The target is Tail protein X from Chryseobacterium sp. 7, possibly a single domain of it: MADTIQYITQDGERWDSISWKMYGTVREIPRLISANPQVPISERLKAGTVLVVPVLESYNLKTDKDQLPPWKQ

The starting antibody Fv has heavy (HC) and light (LC) chains, each numbered sequentially: VH: QVQLQQSGAELMKPGASVKISCKATGYTLIYSYIEWVKQRPGHGLEWIGEILPLYNLTHYNEKFKGKATFTADKSSNTAYMQLSSLTSEDSAVYYCARDDLRDDRNIIYWGQGTSVTVSS VL: DIKMTQSPSSMYASLGERVTITCKASQDIKNNLNWFQQKPGKSPKTLIYRATELADGVPSRFSGSGSGQDYSLTISSLEYEDMGIYYCLQLGGLPYTFGSGTKLEIK

Computed backbone of the complex, before any changes:
């Protein structure tokens, strides 16, 4: 089974930033959202939100090597 | 059932612009990527790009940069693709598609397609 | 761009036959491959995702296999309703790219 890790948000954190930090790409936002159905979907998350972050093996990563980080787009 | 309903067929003159809509019913668009695909007889299928409506985050196939522009309207649950400066090469059937949010199921649901014909 | 080489381009098969269609990627796509069917005048229907997973509502006679660069779609026992064009789609790297298609006809 795929492993998961816990990520605790800071106030105002965004799904795209977390996807970038954890996976090196913004393309895993849907994976993060689907792993956390208990979290309301919003652009920004409250501090202290506990997220389940699936660990991806390199076989399944979708990479955005040529794309700028979310905050520079 | 998840459905992607696209706008109807378009007959366009060269040089014009057209905007194709893709409305989701039974599902909310804002947290999944919407993919756009071109199908032209004899030329196969080409991925145009995608938009994530939550952040208006777009990724374009380099071949279509400057040709296609993606937008989304969260309140109407509708994604759009605009094609500019139309030529005969743009005559095709265009599809929107999306993932099933269960697991990492990408490009599972397809719209019915929108035929664009560019005449001289 | 990742090139997808799909074969054969067309084939005839009899009802009840086992049919296999292949796609080869120009680089490792890490099982990020879908198979879909398209009938004339209809929108595509996804059959297999992530190389081996059967999509909801797809008959169990369809199966996918492969890894790395080499992938196959198999129909274990061909039915009349299986006529159409079959495509692979790689989702392992941007831009996403398609195979050229396999037209399947029943003789």
């Amino acid at each position: 089974m795929a492993d998961t890790i816990q990520y605790i948000t800071q106030d105002g954190e965004r799904w795209d930033s977390i996807s970038w930090k954890m996976y090196g790409t913004v393309r895993e936002i849907p994976r993060l959202i689907s792993a956390n159905p208990q979290v309301p979907i919003s652009e920004r998350l409250k501090a202290g939100t506990v997220l389940v972050v699936p660990v991806l093996e390199s076989y399944n990563l979708k990479t955005d090597k040529d794309q700028l980080p979310p905050w520079k787009q | 059932q998840v459905q992607l309903q696209q706008s109807g067929a378009e007959l366009m003159k060269p040089g014009a612009s057209v905007k194709i809509s893709c409305k989701a019913t039974g599902y909310t668009l804002i947290y999944s990527y919407i993919e756009w695909v071109k199908q032209r007889p004899g030329h196969g299928l080409e991925w145009i790009g995608e938009i994530l409506p939550l952040y208006n985050l777009t990724h374009y196939n380099e071949k279509f940069k400057g040709k296609a522009t993606f937008t989304a309207d969260k309140s109407s649950n509708t994604a759009y693709m605009q094609l500019s400066s139309l030529t005969s090469e743009d005559s095709a059937v265009y599809y929107c598609a999306r993932d099933d949010l269960r697991d990492d199921r990408n490009i599972i649901y397809w719209g019915q397609g929108t035929s664009v014909t560019v005449s001289s | 761009d990742i090139k997808m080489t799909q074969s054969p381009s067309s084939m005839y098969a009899s009802l009840g036959e086992r049919v296999t269609i292949t796609c080869k990627a120009s680089q490792d796509i890490k099982n990020n491959l879908n198979w879909f069917q398209q009938k004339p005048g209809k929108s595509p229907k996804t059959l297999i995702y992530r190389a081996t997973e059967l999509a909801d509502g797809v008959p169990s006679r369809f199966s996918g296999s492969g890894s790395g660069q080499d992938y196959s779609l198999t129909i274990s026992s061909l039915e009349y309703e299986d006529m159409g064009i079959y495509y692979c789609l790689q989702l392992g790297g941007l831009p996403y790219t398609f195979g050229s298609g396999t037209k399947l006809e029943i003789k």

Every structure and binding outcome described here is a computational prediction, not a measurement.

Candidate 1 combines HC Y33->W, HC L54->Y and LC L94->S. HC Y33, in CDR-H1, lies against target R27 and P30 and hydrogen-bonds to the V26 backbone. HC L54 grazes target W15, I33 and I41 through E43, while LC L94 contacts target R27. With these substitutions in place, predicted binding falls. The complex cannot be modelled reliably, and no single substitution can be blamed.

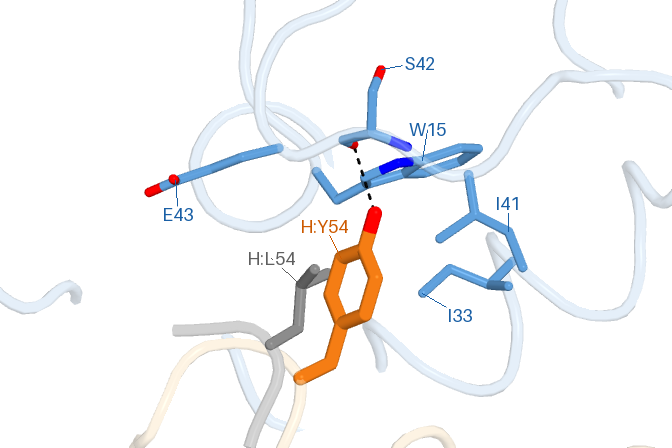
HC L54->Y near target W15, I33, I41, S42 and E43, with the old side chain in gray, the new one in orange and target residues in blue. Each close-up shows one of several predicted models, with close polar atoms joined by dashes; a bond that most other predictions lack is treated as absent in the text.

Candidate 2 carries HC Y55->I, LC K30->W and LC Y96->E. HC Y55, in CDR-H2, nestles among target R14, W15, D16, I29 and E43 and hydrogen-bonds to the W15 and E43 backbones. LC K30 touches target Y59, and LC Y96 hydrogen-bonds to target R27. Under these substitutions, computed binding is worse, with no dependable placement of the binder. Isoleucine cannot form the side-chain hydrogen bonds of HC Y55, which may contribute.

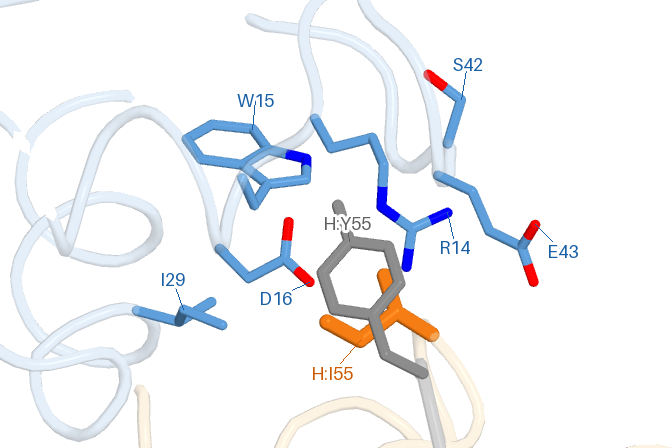
HC Y55->I with target R14, W15, D16, I29 and E43.

Candidate 3 introduces HC Y33->V, HC Y55->R and HC H59->R. Both tyrosines start with the contacts described above, and HC H59 touches target R27 and hydrogen-bonds to Q67. Carrying these changes, the binder is predicted to be impaired relative to the baseline, the best design so far. Its position is uncertain. Losing both rings and adding positive charge near target R14 and R27 are plausible causes.

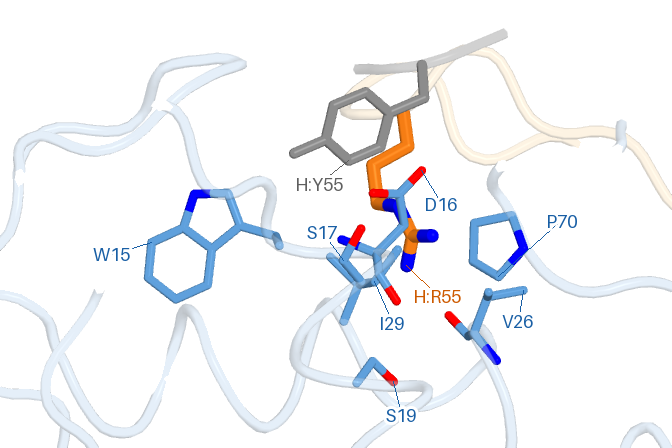
HC Y55->R superimposed on the baseline pose, with target W15, D16, V26 and I29.

Candidate 4 makes HC S32->N, HC Y33->R and HC Y55->T. HC S32 only brushes target P30, whereas HC Y33 covers target R27 and P30 and HC Y55 sits by target W15. Scored against the baseline, the variant has worse predicted binding. No trustworthy pose emerges. Threonine is probably too short to replace HC Y55, and the new arginine may repel target R27.

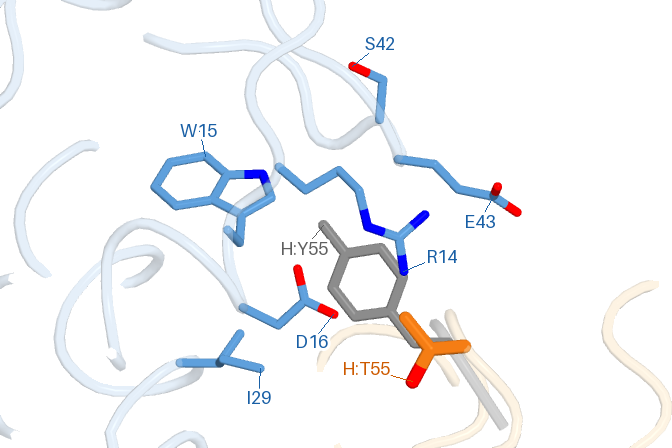
HC Y55->T superimposed on the baseline pose, with target R14, W15, D16, I29 and E43.

Candidate 5 combines HC H59->Q, LC L94->Y and LC Y96->V. All three original residues contact target R27, and HC H59 also bonds to target Q67. When these substitutions are applied, contact with the target is expected to weaken. The binding geometry is unresolved, so it remains an inference that this particular remodelling suits target R27 poorly.

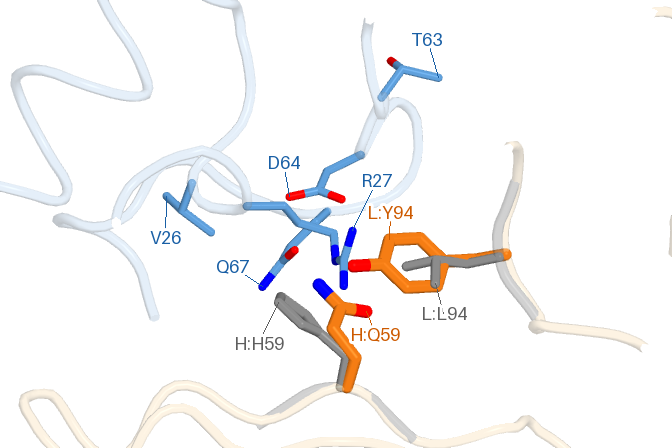
LC L94->Y and HC H59->Q superimposed on the baseline pose, with target V26, R27, T63, D64 and Q67.

Candidate 6 is HC I30->V, in CDR-H1, where the isoleucine rests against target I41. Following this substitution, the binder is predicted to bind about as strongly as before. The shorter valine just reaches target I41, suggesting that this hydrophobic contact contributes little. The starting design remains the baseline.

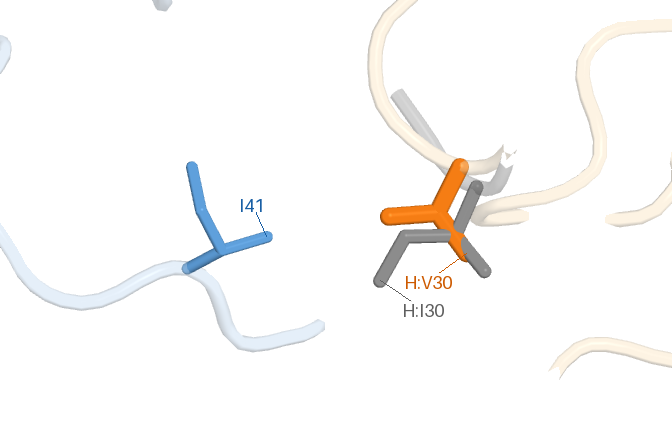
HC I30->V with target I41.

Candidate 7 is HC Y55->D alone, replacing the ring that lies between target W15, I29 and E43. With aspartate in place, predicted binding falls, and the model finds no reliable pose. Aspartate probably lacks the reach and nonpolar surface this site needs, and it would bring negative charge near target D16 and E43.

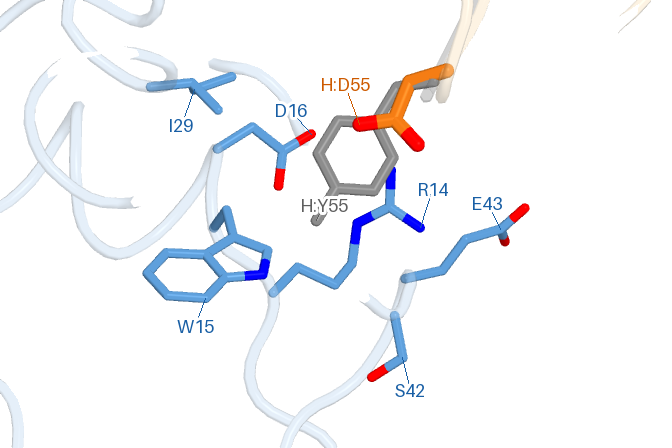
HC Y55->D superimposed on the baseline pose, with target R14, W15, D16, I29 and E43.

Candidate 8 is HC L29->F, at a CDR-H1 position with no consistent target contact. Under this substitution, computed binding is better. The phenylalanine also stays off the target, and a backbone hydrogen bond from HC L101 to target S34 is lost. The contacts do not explain the gain, although a larger side chain might steady the loop from within. This design becomes the baseline.

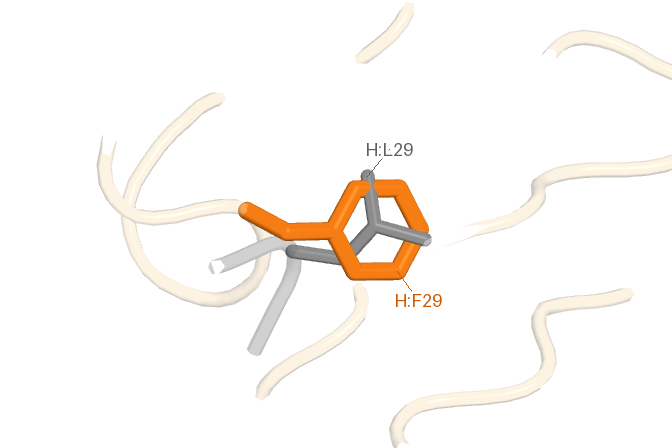
HC L29->F, with no target residue close enough to be drawn.

Candidate 9 is HC Y55->W, which exchanges the tyrosine bonded to the target W15 and E43 backbones for a larger aromatic residue. Carrying it, the binder is predicted to be severely impaired relative to the baseline and cannot be placed with confidence. Aromatic character alone appears insufficient: tryptophan is bulkier and lacks the hydroxyl that can both donate and accept hydrogen bonds.

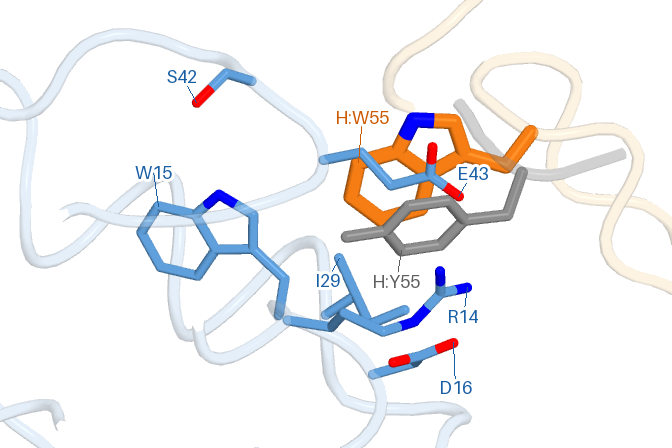
HC Y55->W with target R14, W15, D16, I29 and E43.

Candidate 10 joins HC Y33->W with HC L101->N and HC N106->D in CDR-H3. In the baseline, HC Y33 contacts target R27 and P30, HC L101 touches target P30, and HC N106 hydrogen-bonds to target K62. Scored against that design, the variant has better predicted binding. HC W33 keeps both contacts and hydrogen-bonds to the target R27 backbone. HC N101 skims target R27, E28, P30 and R31, and HC D106 lies just within reach of target R31. The broad indole and a negative charge near arginine may both help, but their shares are unknown. All three enter the baseline, suggesting that HC Y33->W was not by itself the problem in candidate 1.

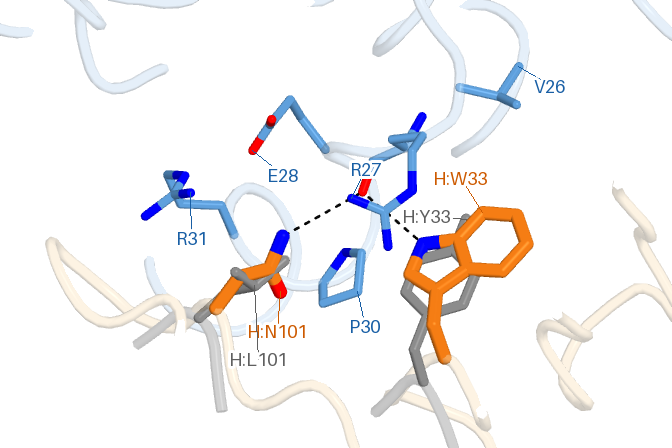
HC Y33->W and HC L101->N with target V26, R27, E28, P30 and R31.

Candidate 11 pairs HC R102->T with LC N32->L. HC R102 contacts target S34, and LC N32, in CDR-L1, grazes target L61. When both are applied, contact with the target is expected to strengthen. HC T102 lies against target P30 as well as S34, while LC L32 makes no lasting contact. A compact, neutral side chain may suit this helix better than an arginine near target R31, though neither change is tested alone. Both are retained.

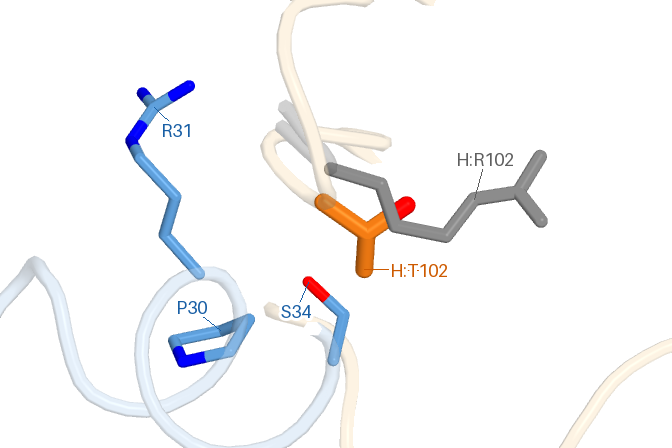
HC R102->T with target P30, R31 and S34.

Candidate 12 combines HC T28->I with HC Y55->W. HC T28 has no regular target contact, and HC Y55 still holds its site by target W15 and E43. Following these substitutions, the binder is predicted to bind much more weakly. HC I28 stays clear of the target. HC W55 touches target W15, I29, I33, S42 and E43 but makes neither backbone hydrogen bond. The pose shifts, the salt bridges from HC E35 and HC E50 to target R27 break, and HC D106 approaches the like-charged target E28. Given candidate 9, the tryptophan is the likely cause, and the baseline is unchanged.

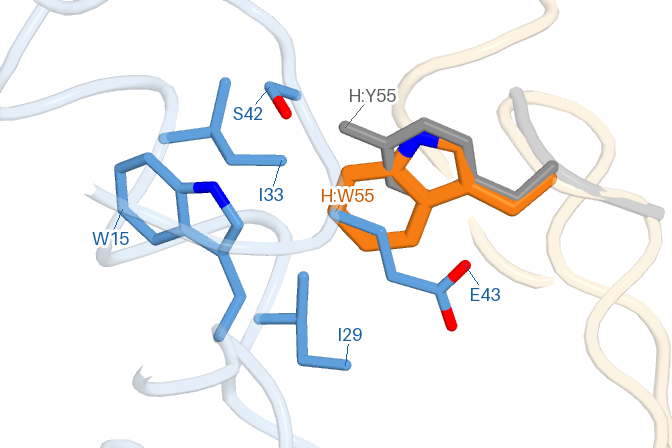
HC Y55->W with target W15, I29, I33, S42 and E43, the earlier binder superimposed on the new pose.

Candidate 13 is HC D103->G in CDR-H3, where the aspartate makes only slight contact with target R31 and S34. With glycine in place, predicted binding rises. Its backbone hydrogen-bonds to both target residues, probably because a flexible residue without a side chain lets the loop approach the helix. The substitution joins the baseline.

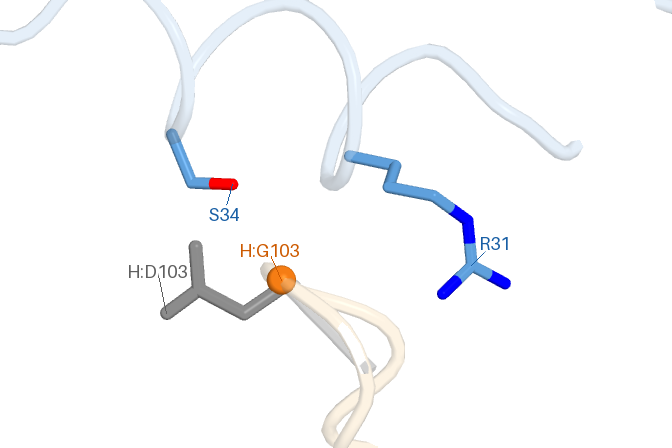
HC D103->G with target R31 and S34.

Candidate 14 introduces HC L57->R, LC L32->I and LC G93->R. HC L57 rests on target V26, LC L32 is out of steady contact, and LC G93 brushes target L61. Under these substitutions, computed binding is worse. HC R57 still touches target V26, LC I32 reaches target Y59 and N60, and LC L94 gains target T63, while LC R93 finds no stable partner. These contacts do not account for the decline, although a charged side chain may suit the nonpolar target V26 less well than leucine.

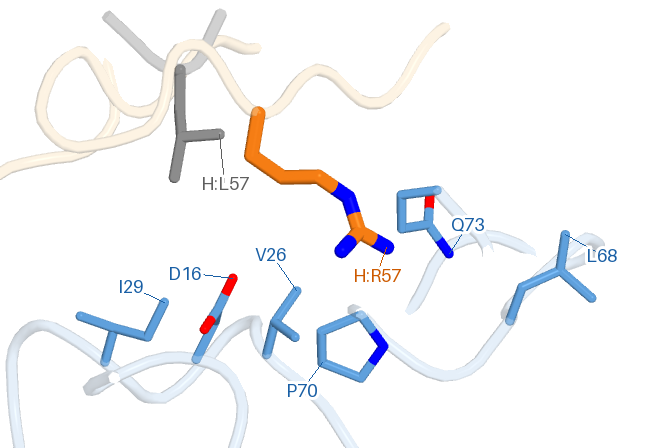
HC L57->R with target D16, V26, I29, L68, P70 and Q73.

Candidate 15 is LC L91->D, at a CDR-L3 position without persistent target contact. Carrying it, the binder is predicted to be greatly impaired relative to the baseline. The aspartate does not engage the target either. LC Y96 gains packing against target R27, but HC N101 loses a hydrogen bond to the target R27 backbone and HC T102 leaves target P30. A charge in place of leucine may disturb the packing that supports CDR-H3.

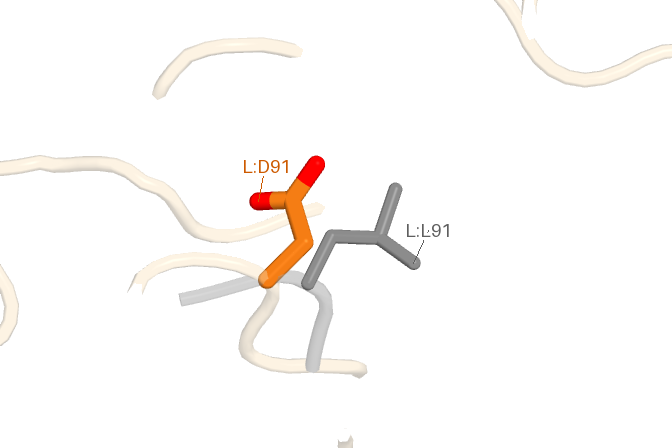
LC L91->D, with no target residue close enough to be drawn.

Candidate 16 makes HC L57->K, HC G103->N and LC G93->R. HC L57 contacts target V26, HC G103 bonds through its backbone to target R31 and S34, and LC G93 is marginally near target L61. Scored against the baseline, the variant has far worse predicted binding. HC K57 trades target V26 for a hydrogen bond to Q73, HC N103 loses the backbone bonds, and LC R93 only grazes target L61 and T63. Asparagine, like the earlier aspartate, may hold the loop off the helix, though the other changes could share the cost.

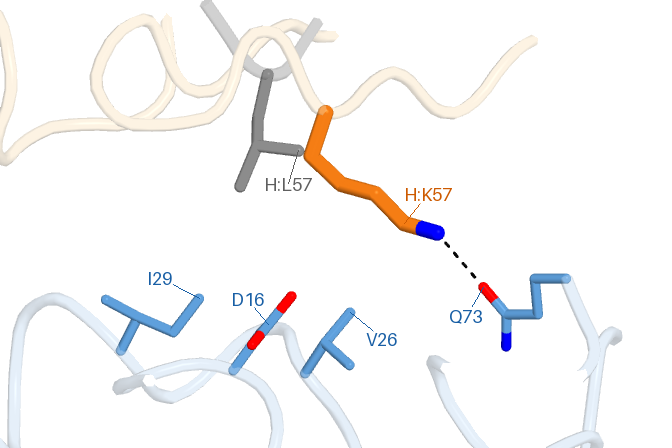
HC L57->K with target D16, V26, I29 and Q73.

Candidate 17 combines HC L52->F, HC D99->L and LC Y96->L. HC L52 contacts target I29, HC D99 forms a salt bridge with target R27, and LC Y96 hydrogen-bonds to that same arginine. When these substitutions are applied, contact with the target is expected to strengthen. HC F52 spans target I29 and P30, and HC L54 now presses against target E43. Both new leucines merely skirt target R27, which keeps salt bridges to HC E35 and HC E50. Broader nonpolar contact may outweigh the lost polar bonds, though no substitution is isolated. All three are kept.

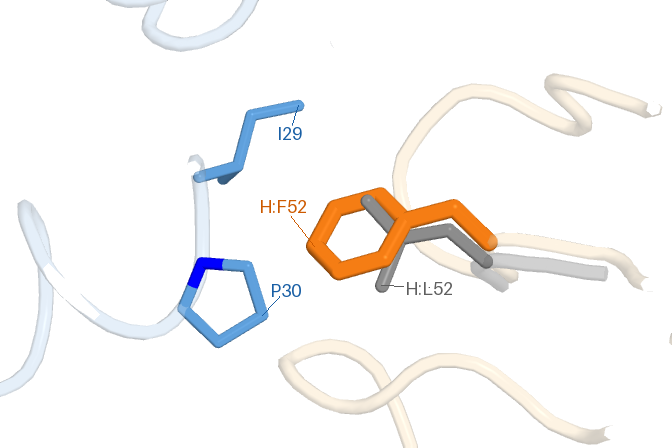
HC L52->F with target I29 and P30.

Candidate 17 is the best design overall, with a confidently modelled interface and far better predicted binding than the start. It carries HC L29->F, Y33->W, L52->F, D99->L, L101->N, R102->T, D103->G and N106->D, together with LC N32->L and Y96->L.

Its sequence is: VH: QVQLQQSGAELMKPGASVKISCKATGYTFIYSWIEWVKQRPGHGLEWIGEIFPLYNLTHYNEKFKGKATFTADKSSNTAYMQLSSLTSEDSAVYYCARLDNTGDRDIIYWGQGTSVTVSS VL: DIKMTQSPSSMYASLGERVTITCKASQDIKNLLNWFQQKPGKSPKTLIYRATELADGVPSRFSGSGSGQDYSLTISSLEYEDMGIYYCLQLGGLPLTFGSGTKLEIK

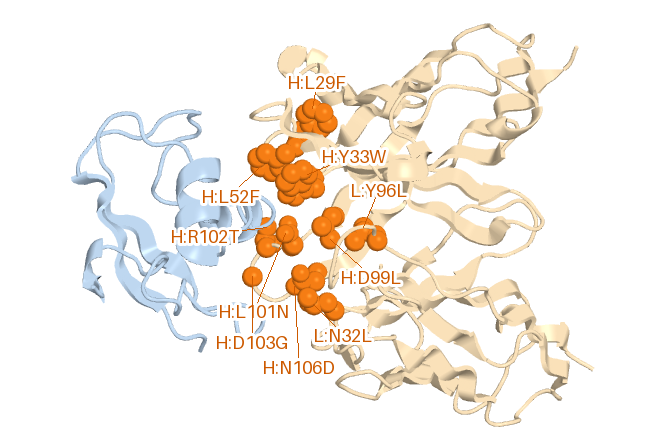
The final complex, with the target in pale blue, the binder in pale orange and side chains that differ from the start as orange spheres.

The predictions favor tyrosine at HC 55, filling the site formed by target R14, W15, D16, I29 and E43 and bonding to its backbone. They favor aromatic cover for the neighboring surface, with HC W33 over target V26, R27 and P30, HC F52 over target I29 and P30, and HC Y31 against target I33 and I41. HC L57 adds nonpolar contact with target V26. Charges are paired in the best model: HC E35 and HC E50 with target R27, HC D106 with target R31, and HC K74 with target E43. Along the target helix from P30 to S34, the models prefer compact, neutral residues at HC 101 and 102 and glycine at HC 103. Away from direct contact, they favor phenylalanine at HC 29 and leucine over aspartate at LC 91.

The clearest changes to avoid are replacing HC Y55, even with tryptophan, and placing an acidic residue at LC 91. Basic residues at HC 57 and LC 93 and asparagine at HC 103 also look unfavorable, although that evidence comes only from combined substitutions.